An Antibody Fv against an RHS Repeat Protein: Substitutions at the Interface

The target is an RHS repeat protein from Pseudomonadota, possibly one domain of it: MDDKYSYDDYYLSYSGARLPLNMVNRLTAEDIHNRNTFFGVNRDEDGRIVLIHKRVYGAIELSHSYSYDAAGRLAGAEIIGADEDGRRLEFGSDGSIISDEEFEPDG
The starting Fv, with each chain numbered sequentially: VH: EVQLVESGGGLVQPGGSLRLSCAASGFTFTDYDIHWVRQAPGKGLEWVGLIDPGDGETIYDPKFQDRATISADNSKNTAYLQMNSLRAEDTAVYYCARDIEEYLAYWGQGTLVTVSS VL: DIQMTQSPSSLSASVGDRVTITCRASRDILGFLNWYQQKPGKAPKVLIYYSSRLAEGVPSRFSGSGSGTDYTLTISSLQPEDFATYYCLQLLFGLGTFGQGTKVEIK

Folding the sequences together gives this model.
């Protein structure tokens, strides 16, 4: 059964909770064949992270989605935790959080 | 093997300042946040702040922001906590810790700061 | 700013008892709730991360559960070495908040 997600890059972990997440310990696509846990990352054409998934035994236990303004600054984030609860953030041009809403993702 | 060793504790007079060191080894120092946590005698754990040594950015609990400064010297793999205007309530064991993801996986042994006249 | 309310502040129990400690967050923390054990004169050590993941080397009598704002640490059969103070911690978005702690005393 095909997984509907394909990732640009793979990582072992991240450090901290500042957004976008600081991904650490890069893995190759070959490295993930024997791993139960890894992070998959997708990037836009400018190399900026737009999606992060933590994969644990095939499940997505953490999801970050990012959007950027015209100047390339982080403008929004959606974070879905292990229990599928979510938070939606909006950022001002100075990097401050201007909106922080709880939501229930579809499913 | 990840190790963190705090130093620089001791006796300080009220109104003074102190600079604590957290010497790190066994990992790429610039990859991970270093946190400072303190504990007054007989009291609970209190998060002070963190530094990302990779870009030098810091986050503080607001109660410390006016008198605490966290810094790092990447050539020495060492983080620092400077605290000014010390008072008796700043008497505590000060720990440094390294995160992984969003939890504190590695801790030093702590260093005691006593603020007494 | 996220506040953590931990209860009880202390408890006494006998060897073999089931012990339950709770933390409540002022906002949804998406399962990012960690439990630490601290013995007198020692640094804390992580027991549980991501609400329910057992840290390496931690006995299976420790378990965690919860989601959203409400989280629980359970010790299924209290042992003499479990006499300690327990703390919850959240670090979501980089600003850390500990619960007040729960001292577990053995009768």
């Amino acid at each position: 059964m095909d997984d509907k997600y394909s990732y640009d890059d793979y990582y072992l972990s991240y450090s901290g909770a500042r957004l976008p997440l600081n991904m650490v310990n890069r893995l190759t696509a070959e490295d993930i064949h024997n791993r139960n846990t890894f992070f998959g990352v997708n990037r836009d054409e400018d190399g900026r992270i737009v999606l992060i998934h933590k994969r644990v035994y095939g499940a997505i236990e953490l999801s970050h989605s990012y959007s950027y303004d015209a100047a390339g600054r982080l403008a929004g984030a959606e974070i879905i935790g292990a229990d599928e609860d979510g938070r939606r953030l909006e950022f001002g041009s100075d990097g401050s959080i201007i909106s922080d809403e709880e939501f229930e993702p579809d499913g | 093997e990840v190790q963190l060793v705090e130093s620089g504790g001791g006796l300080v007079q009220p109104g003074g300042s102190l600079r604590l060191s957290c010497a790190a080894s066994g990992f790429t120092f610039t990859d991970y946040d270093i946190h400072w946590v303190r504990q007054a005698p007989g009291k609970g754990l209190e998060w002070v702040g963190l530094i990302d040594p990779g870009d030098g950015e810091t986050i503080y609990d607001p109660k410390f922001q006016d008198r605490a400064t966290i810094s790092a010297d990447n050539s020495k793999n060492t983080a620092y906590l400077q605290m000014n205007s010390l008072r008796a309530e700043d008497t505590a064991v000060y720990y440094c810790a390294r995160d992984i993801e969003e939890y504190l996986a590695y801790w030093g042994q702590g260093t005691l700061v006593t603020v007494s006249s | 700013d996220i506040q953590m309310t931990q209860s009880p502040s202390s408890l006494s129990a006998s060897v073999g008892d089931r012990v339950t400690i709770t933390c409540r967050a002022s906002r949804d923390i998406l399962g990012f709730l960690n439990w630490y054990q601290q013995k007198p004169g020692k640094a804390p050590k992580v027991l549980i991360y991501y609400s329910s993941r057992l840290a390496e080397g931690v006995p299976s009598r420790f378990s965690g559960s919860g989601s959203g704002t409400d989280y629980t640490l359970t010790i299924s059969s209290l042992q003499p070495e479990d006499f300690a103070t327990y703390y919850c911690l959240q670090l979501l978005f980089g600003l850390g908040t500990f619960g007040q702690g729960t001292k577990v005393e053995i009768k």
Structures and effects alike are computed, not measured: each effect comes from comparing the interface scores that a structure prediction model gives to two designs.

1. The first variant carries VH Glu57Tyr and VL Arg27Leu. Glu57, in CDR-H2, forms a salt bridge with target Arg18. Arg27, in CDR-L1, pairs with target Asp100 and Glu102, though target Arg87, of like charge, is close by. Together the substitutions are predicted to be advantageous, and the variant becomes the reference. Tyr57 now lies against target Arg18, while Leu27 makes only marginal contact with target Arg87 and Glu102. An aromatic ring can stack well on an arginine, which may be the source of the gain, but the pair does not separate the two effects.

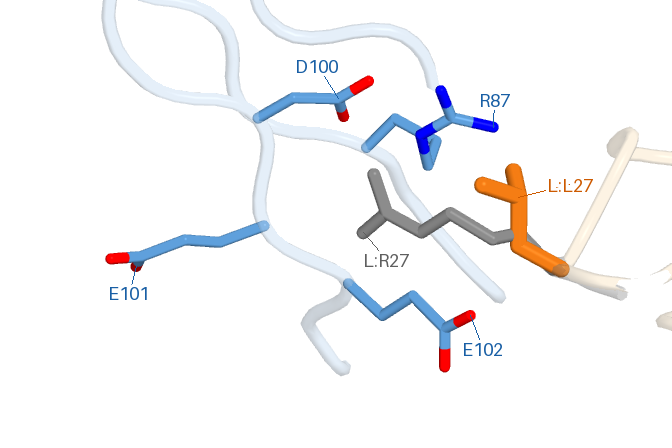
VL Arg27Leu near target Arg87, Asp100, Glu101 and Glu102, with the old side chain gray, the new one orange and the target's residues blue. Throughout, dashed lines are the polar contacts of just the one model drawn; the text goes by what most predictions agree on, which may be fewer bonds.

2. VH Glu101Gly is combined with VL Arg53Pro. Glu101, in CDR-H3, forms a salt bridge with target Lys54, hydrogen-bonds to target Ser13 and rests on target Ser13, Tyr14 and Phe39. Arg53, in CDR-L2, pairs with target Glu61 but sits near Lys54. The modelled interaction gets much weaker, and the reference stands. Gly101 keeps only a backbone hydrogen bond with target Tyr14, and Pro53 has no lasting contact. Losing the carboxylate that faces Lys54 is a likely cost, though Pro53 may contribute.

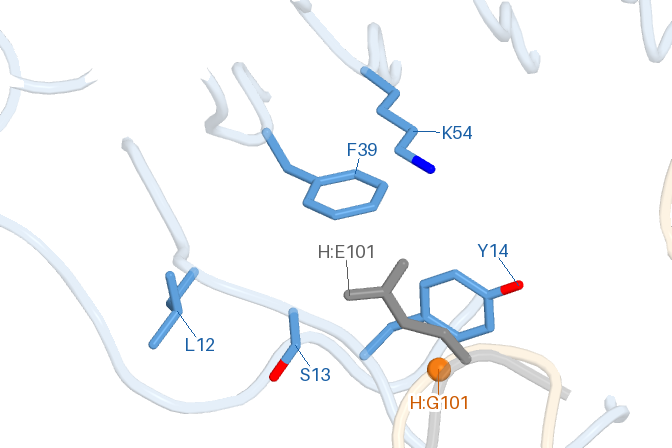
VH Glu101Gly with target Leu12, Ser13, Tyr14, Phe39 and Lys54.

3. Next come VH Ile100Arg and VL Leu30Tyr. Ile100, in CDR-H3, rests on target Ser13; Leu30, in CDR-L1, covers target Ile79, Asp85, Gly86 and Arg87. This variant is expected to be a far weaker binder and is set aside. The whole pose shifts: Arg100 only grazes target Ser13 and Tyr14, and Tyr30 lies on target Arg87 and Asp100, away from Ile79. Reduced nonpolar contact is a plausible cause, with the blame unassigned between the two.

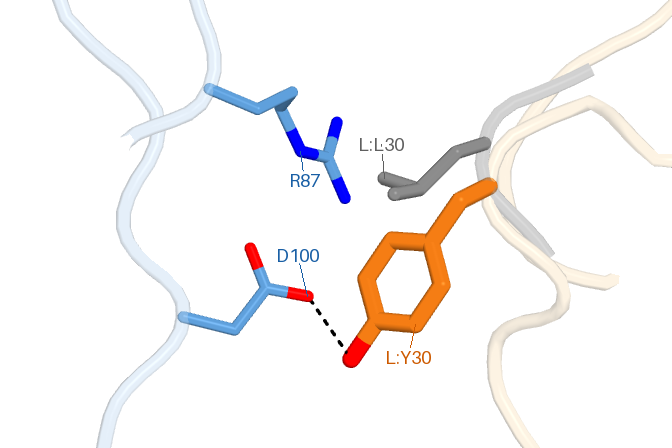
VL Leu30Tyr near target Arg87 and Asp100, with the old binder laid onto the new pose.

4. VL Leu27Ile and Leu30Tyr change two positions in CDR-L1. Leu27 has only slight contact with target Arg87 and Glu102, whereas Leu30 makes the broad contact described above. The pair is predicted to be severely damaging, so the reference is unchanged. Ile27 loses its slight contact, Tyr30 reaches only target Arg87 and Glu102, and neighbouring VL Phe32 comes away from target Leu62. The bulkier, more polar tyrosine probably fits leucine's site poorly, although it has not been tested alone.

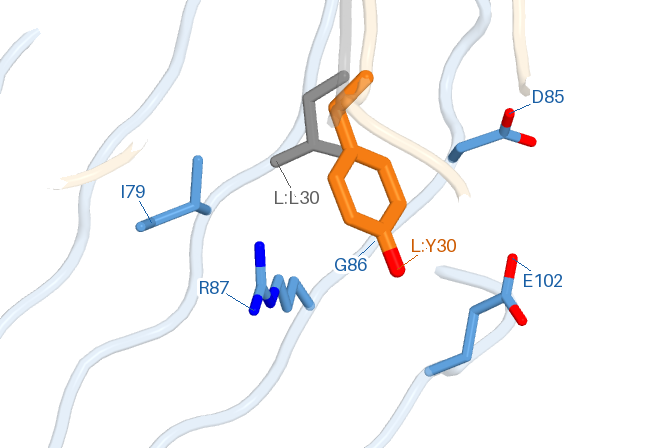
VL Leu30Tyr with target Ile79, Asp85, Gly86, Arg87 and Glu102.

5. Arginine enters both chains through VH Tyr32Arg and VL Phe32Arg. Tyr32, in CDR-H1, rests on target Ser15, and Phe32, in CDR-L1, on target Leu62. The modelled interaction becomes weaker, and the reference is kept. VH Arg32 hydrogen-bonds to target Ser13, Asn25 and the backbone of Tyr14; VL Arg32 hydrogen-bonds to Tyr14. These new polar contacts apparently do not repay the lost packing, which includes that of VH Ile100 on target Ser13.

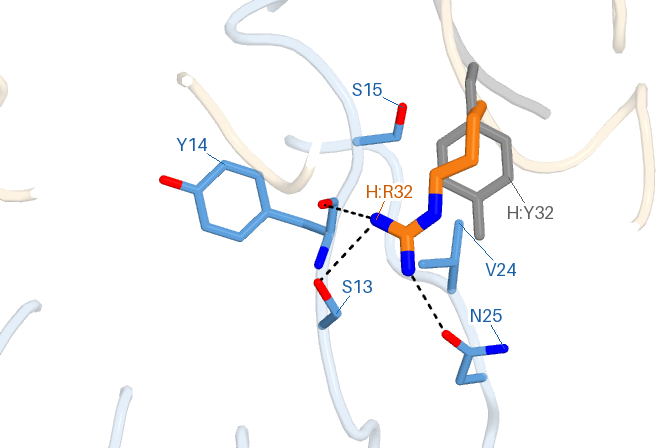
VH Tyr32Arg with target Ser13, Tyr14, Ser15, Val24 and Asn25.

6. VH Glu101Val is paired with VL Leu30Arg. In the reference, Glu101 holds target Lys54 and Ser13, and Leu30 covers the Ile79 to Arg87 surface. The variant is predicted to be severely damaging and is not adopted. The model settles on no reliable arrangement, so new contacts cannot be read. Valine cannot pair with Lys54, and an arginine at 30 would bring positive charge towards target Arg87; either could contribute.

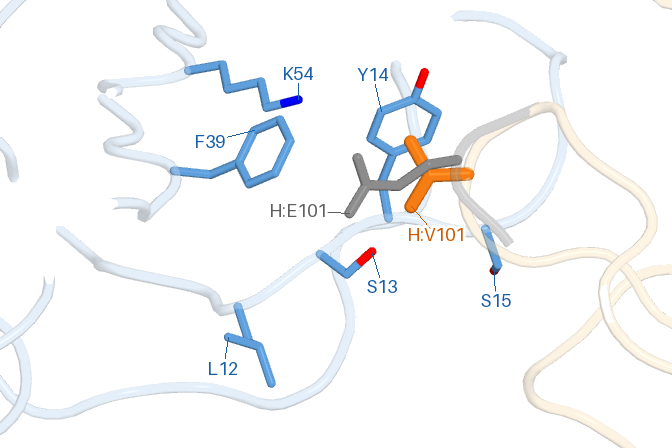
VH Glu101Val near target Leu12, Ser13, Tyr14, Ser15, Phe39 and Lys54, with the variant laid onto the earlier design's pose.

7. VH Tyr32Asp and Asp52Gly alter CDR-H1 and CDR-H2. Tyr32 rests on target Ser15, and Asp52 forms a salt bridge with target Arg18. The result is expected to be a much weaker binder, leaving the reference in place. Asp32 retains only a slight touch on Ser15, and Gly52 has no stable contact. Losing a negative charge opposite Arg18 is a reasonable explanation, but the loss of the tyrosine ring coincides with it.

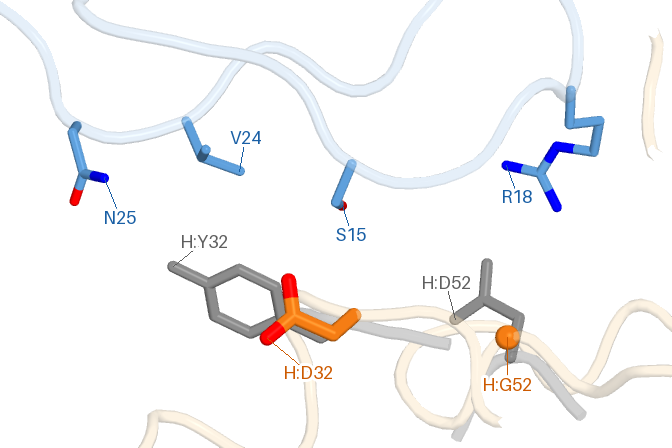
VH Tyr32Asp and Asp52Gly with target Ser15, Arg18, Val24 and Asn25.

8. VL Leu30Phe is a single substitution at the residue that covers target Ile79, Asp85, Gly86 and Arg87. It is predicted to be strongly damaging, and the reference does not change. Phe30 keeps only target Arg87, and VL Tyr50 loses its contacts with target Glu61. Since phenylalanine is nonpolar too, the likely problem is the size and shape of its ring, not polarity.

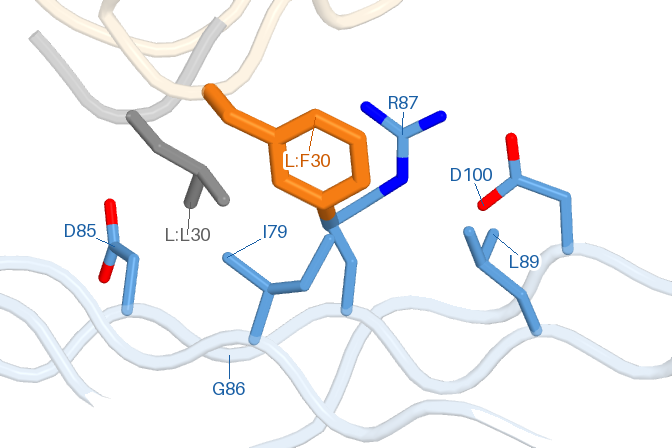
VL Leu30Phe with target Ile79, Asp85, Gly86, Arg87, Leu89 and Asp100.

9. VH Glu102Asp shortens an acidic side chain in CDR-H3 that hydrogen-bonds to target Tyr14 and rests against it. The substitution is predicted to be advantageous, and this variant is the new reference. Asp102 makes the same listed contacts as Glu102, so they do not explain the gain. What can be said is that the negative charge is kept on a shorter side chain.

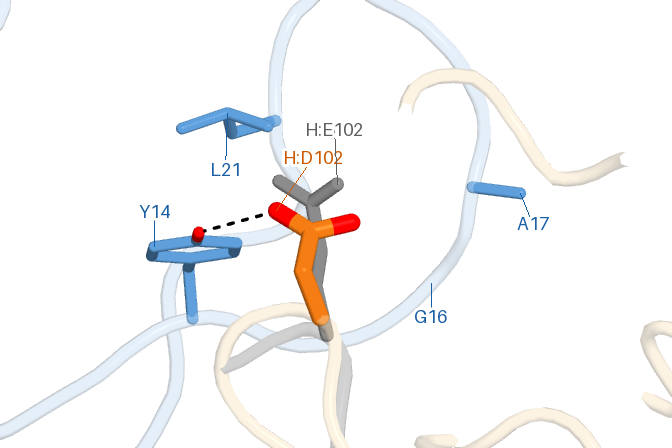
VH Glu102Asp with target Tyr14, Gly16, Ala17 and Leu21.

10. VL Arg53Ser, tested alone, removes the salt bridge with target Glu61 and also the like charge near target Lys54. The change is predicted to be tolerated, with little difference either way, and the reference is retained. Ser53 has no lasting contact, and VL Tyr50 no longer rests on Glu61. Perhaps the attraction to Glu61 was largely offset by repulsion from Lys54.

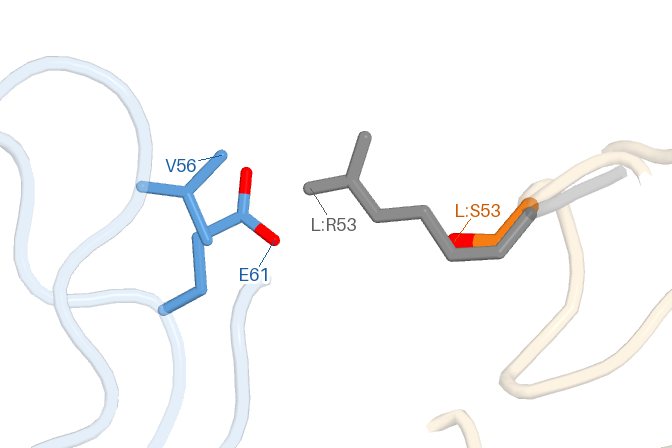
VL Arg53Ser with target Val56 and Glu61.

11. VH Leu50Pro and Tyr57Asn both fall in CDR-H2. Leu50 only brushes target Ala17, while Tyr57 lies against target Arg18. The modelled interaction weakens, so the reference carries on. Pro50 loses contact; Asn57 still touches Arg18 and adds a hydrogen bond to it. As other hydrogen bonds also appear, the contacts do not account for the result, though asparagine does lack tyrosine's aromatic surface.

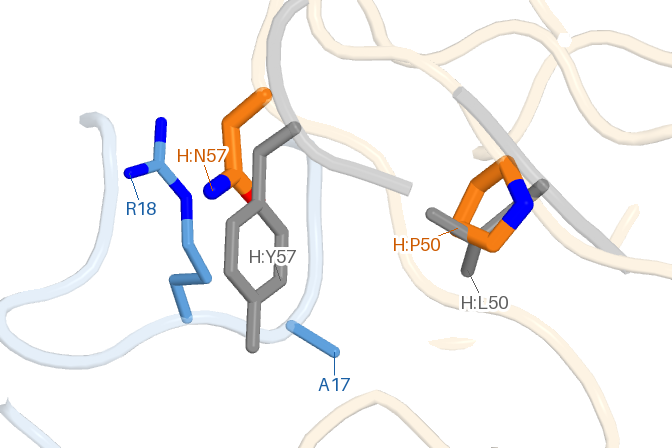
VH Tyr57Asn and Leu50Pro with target Ala17 and Arg18.

12. VH Leu50Phe is joined by VH Asp55Gln. Leu50 makes slight contact with target Ala17, and Asp55 forms a salt bridge with target Arg18. Binding is predicted to be much weaker, and the reference holds. Phe50 now lies on Arg18, but Gln55 merely grazes target Asn22. Glutamine is neutral and cannot replace the lost salt bridge, a probable part of the cost; the bulk of Phe50 may be another.

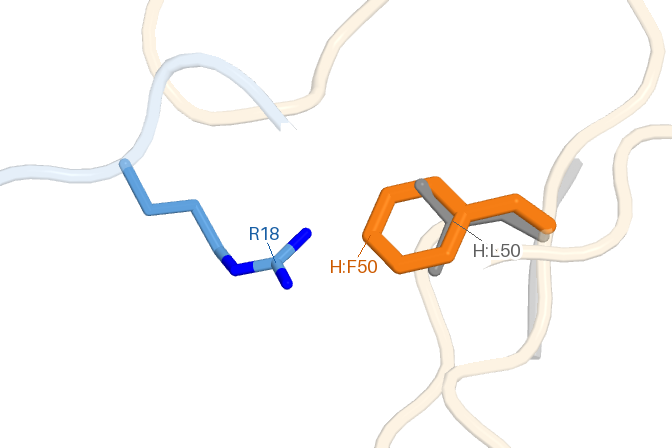
VH Leu50Phe near target Arg18, with the old binder laid onto the new pose.

13. VH Tyr57His, on its own, replaces the ring that lies against target Arg18. It is predicted to be severely damaging, so Tyr57 remains in the reference. His57 still contacts Arg18, yet VH Asp102 loses its hydrogen bond to target Tyr14 and VH Glu101 its packing on target Ser13. Histidine is smaller than tyrosine and can carry a positive charge, which would be unwelcome beside an arginine.

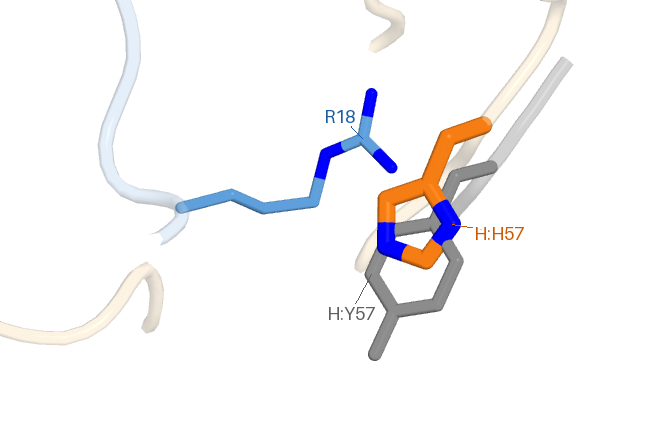
VH Tyr57His with target Arg18.

14. VH Asp52Tyr and Glu101Thr replace two acids, one bridged to target Arg18 and the other to target Lys54. The variant is expected to bind far more weakly and is not carried forward. Tyr52 hydrogen-bonds to target Asn22, and Thr101 keeps contact with target Tyr14, but both salt bridges are gone. Two neutral side chains facing two positive ones probably explain much of the loss, without showing which matters more.

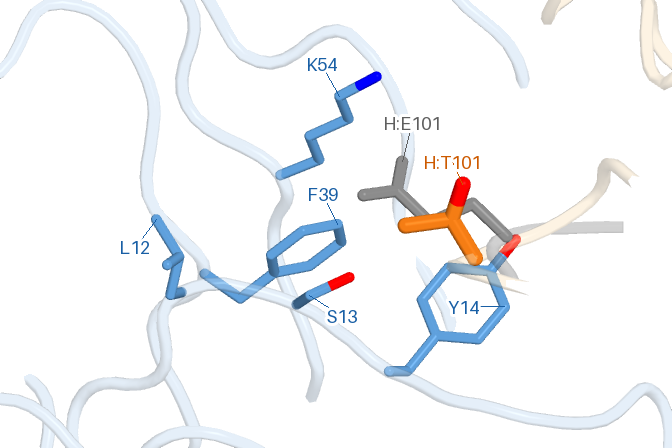
VH Glu101Thr with target Leu12, Ser13, Tyr14, Phe39 and Lys54.

15. VH Asp55His is made with VH Asp99Glu. Asp55 bridges to target Arg18, and the side chain of Asp99, in CDR-H3, hydrogen-bonds to the backbone of target Gly16. The modelled interaction is greatly weakened, and the reference survives. No dependable pose emerges, so the new contacts are unknown. Histidine cannot supply the negative charge that Arg18 attracts; the part played by the longer Glu99 is unclear.

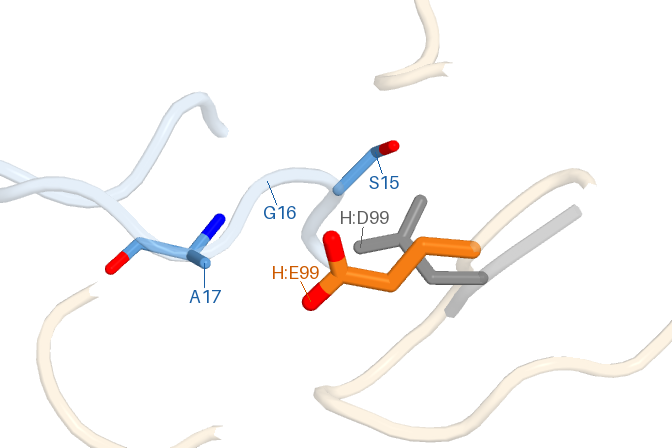
VH Asp99Glu with target Ser15, Gly16 and Ala17.

16. VH Asp55Glu and VL Tyr50Asn follow. Asp55 again bridges to target Arg18; Tyr50, in CDR-L2, hydrogen-bonds to the backbone of target Glu61 and rests on that residue. Together they are predicted to be highly damaging, and the reference is untouched. Glu55 finds no stable partner, although VH Asp33 now bridges to Arg18, and Asn50 only brushes target Lys54. Glutamate's extra length may not suit the site, while asparagine gives up tyrosine's broad surface.

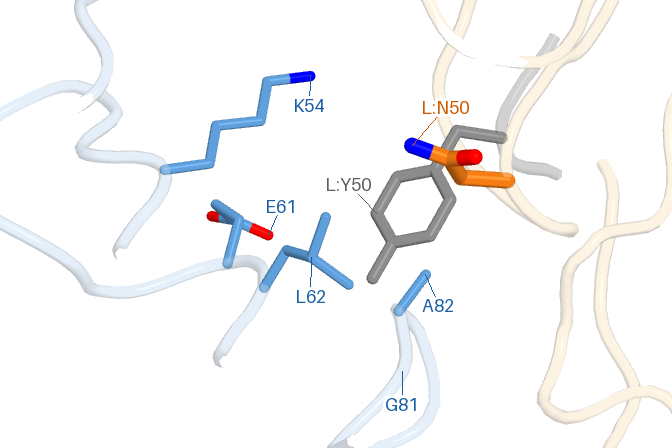
VL Tyr50Asn with target Lys54, Glu61, Leu62, Gly81 and Ala82.

17. VL Leu27Arg and Asp28Trp are neighbours in CDR-L1. Leu27 has slight contact with target Arg87 and Glu102. Asp28 rests on Glu102 and makes backbone hydrogen bonds to both residues, but its negative charge lies close to target Asp85 and Glu102. The variant is expected to be a stronger binder and becomes the reference. Arg27, the starting residue restored, bridges to target Asp100 and Glu102. Trp28 keeps the backbone hydrogen bonds and spreads over target Asp85, Glu102, Phe103 and Glu104. Replacing negative with positive or neutral aromatic groups plausibly suits this acidic surface, but the two contributions are not separated.

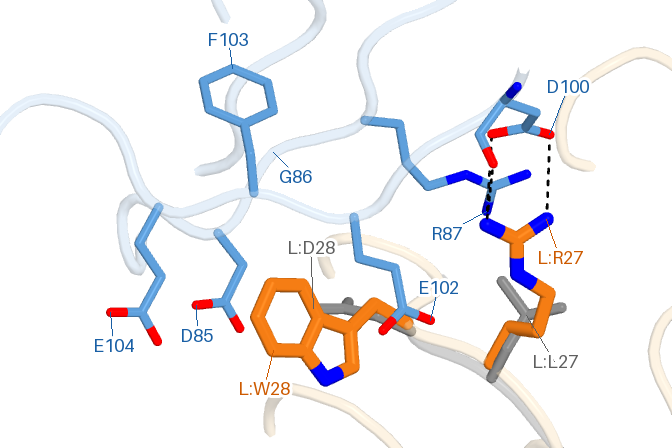
VL Asp28Trp and Leu27Arg with target Asp85, Gly86, Arg87, Asp100, Glu102, Phe103 and Glu104.

18. VH Ile100Val trims the side chain that rests on target Ser13. The effect is predicted to be neutral, and the reference is unchanged. Val100 only skims target Ser13 and Tyr14. Both side chains are nonpolar and differ little in size, which fits so small an effect.

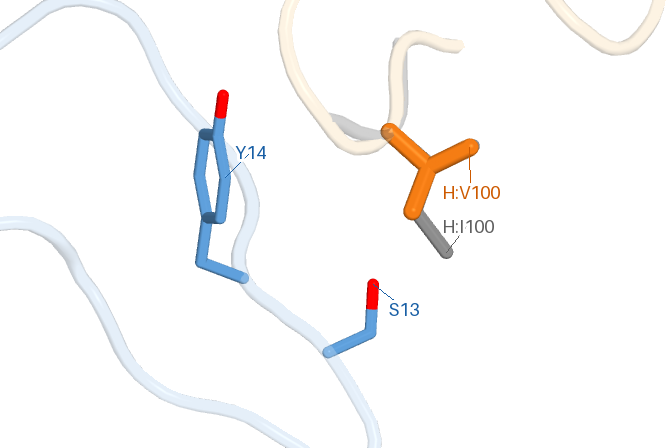
VH Ile100Val with target Ser13 and Tyr14.

The best design overall is therefore variant 17, which is predicted to be far better than the start. It differs from it by VH Glu57Tyr, VH Glu102Asp and VL Asp28Trp.
Final Fv: VH: EVQLVESGGGLVQPGGSLRLSCAASGFTFTDYDIHWVRQAPGKGLEWVGLIDPGDGYTIYDPKFQDRATISADNSKNTAYLQMNSLRAEDTAVYYCARDIEDYLAYWGQGTLVTVSS VL: DIQMTQSPSSLSASVGDRVTITCRASRWILGFLNWYQQKPGKAPKVLIYYSSRLAEGVPSRFSGSGSGTDYTLTISSLQPEDFATYYCLQLLFGLGTFGQGTKVEIK

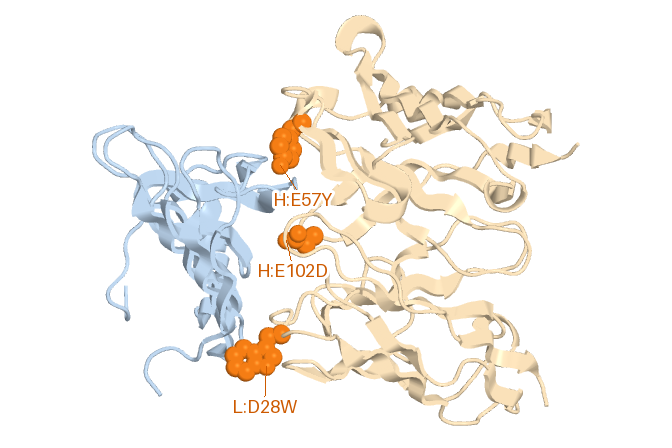
The whole final complex, with the target pale blue, the binder pale orange and the side chains that differ from the start shown as orange spheres.

What this target wants from a binder

The predictions favor a VH that meets two positive charges. Around target Arg18, they favor aspartate at 52 and 55 and tyrosine at 57, where histidine alone is strongly damaging. Near target Lys54, they favor glutamate at 101; glycine, valine and threonine all accompany large losses. The evidence for 52, 55 and 101 comes only from paired substitutions, so their individual weights stay uncertain. Aspartate at 102 is favored over glutamate, while position 100 accepts isoleucine or valine.

In VL, leucine at 30 is the clearest requirement: phenylalanine alone is severely damaging, and tyrosine and arginine fail in combinations. Beside the acidic residues of the target, Arg27 with Trp28 is favored as a pair. Tyr50 and Phe32 appear worth keeping for their packing, though each was changed only alongside another residue. Position 53 tolerates serine.

What to avoid, on these predictions, is neutralizing the acids that face Arg18 and Lys54, placing a bulky ring or a charge at VL 30, or assuming that a new hydrogen bond will repay lost packing.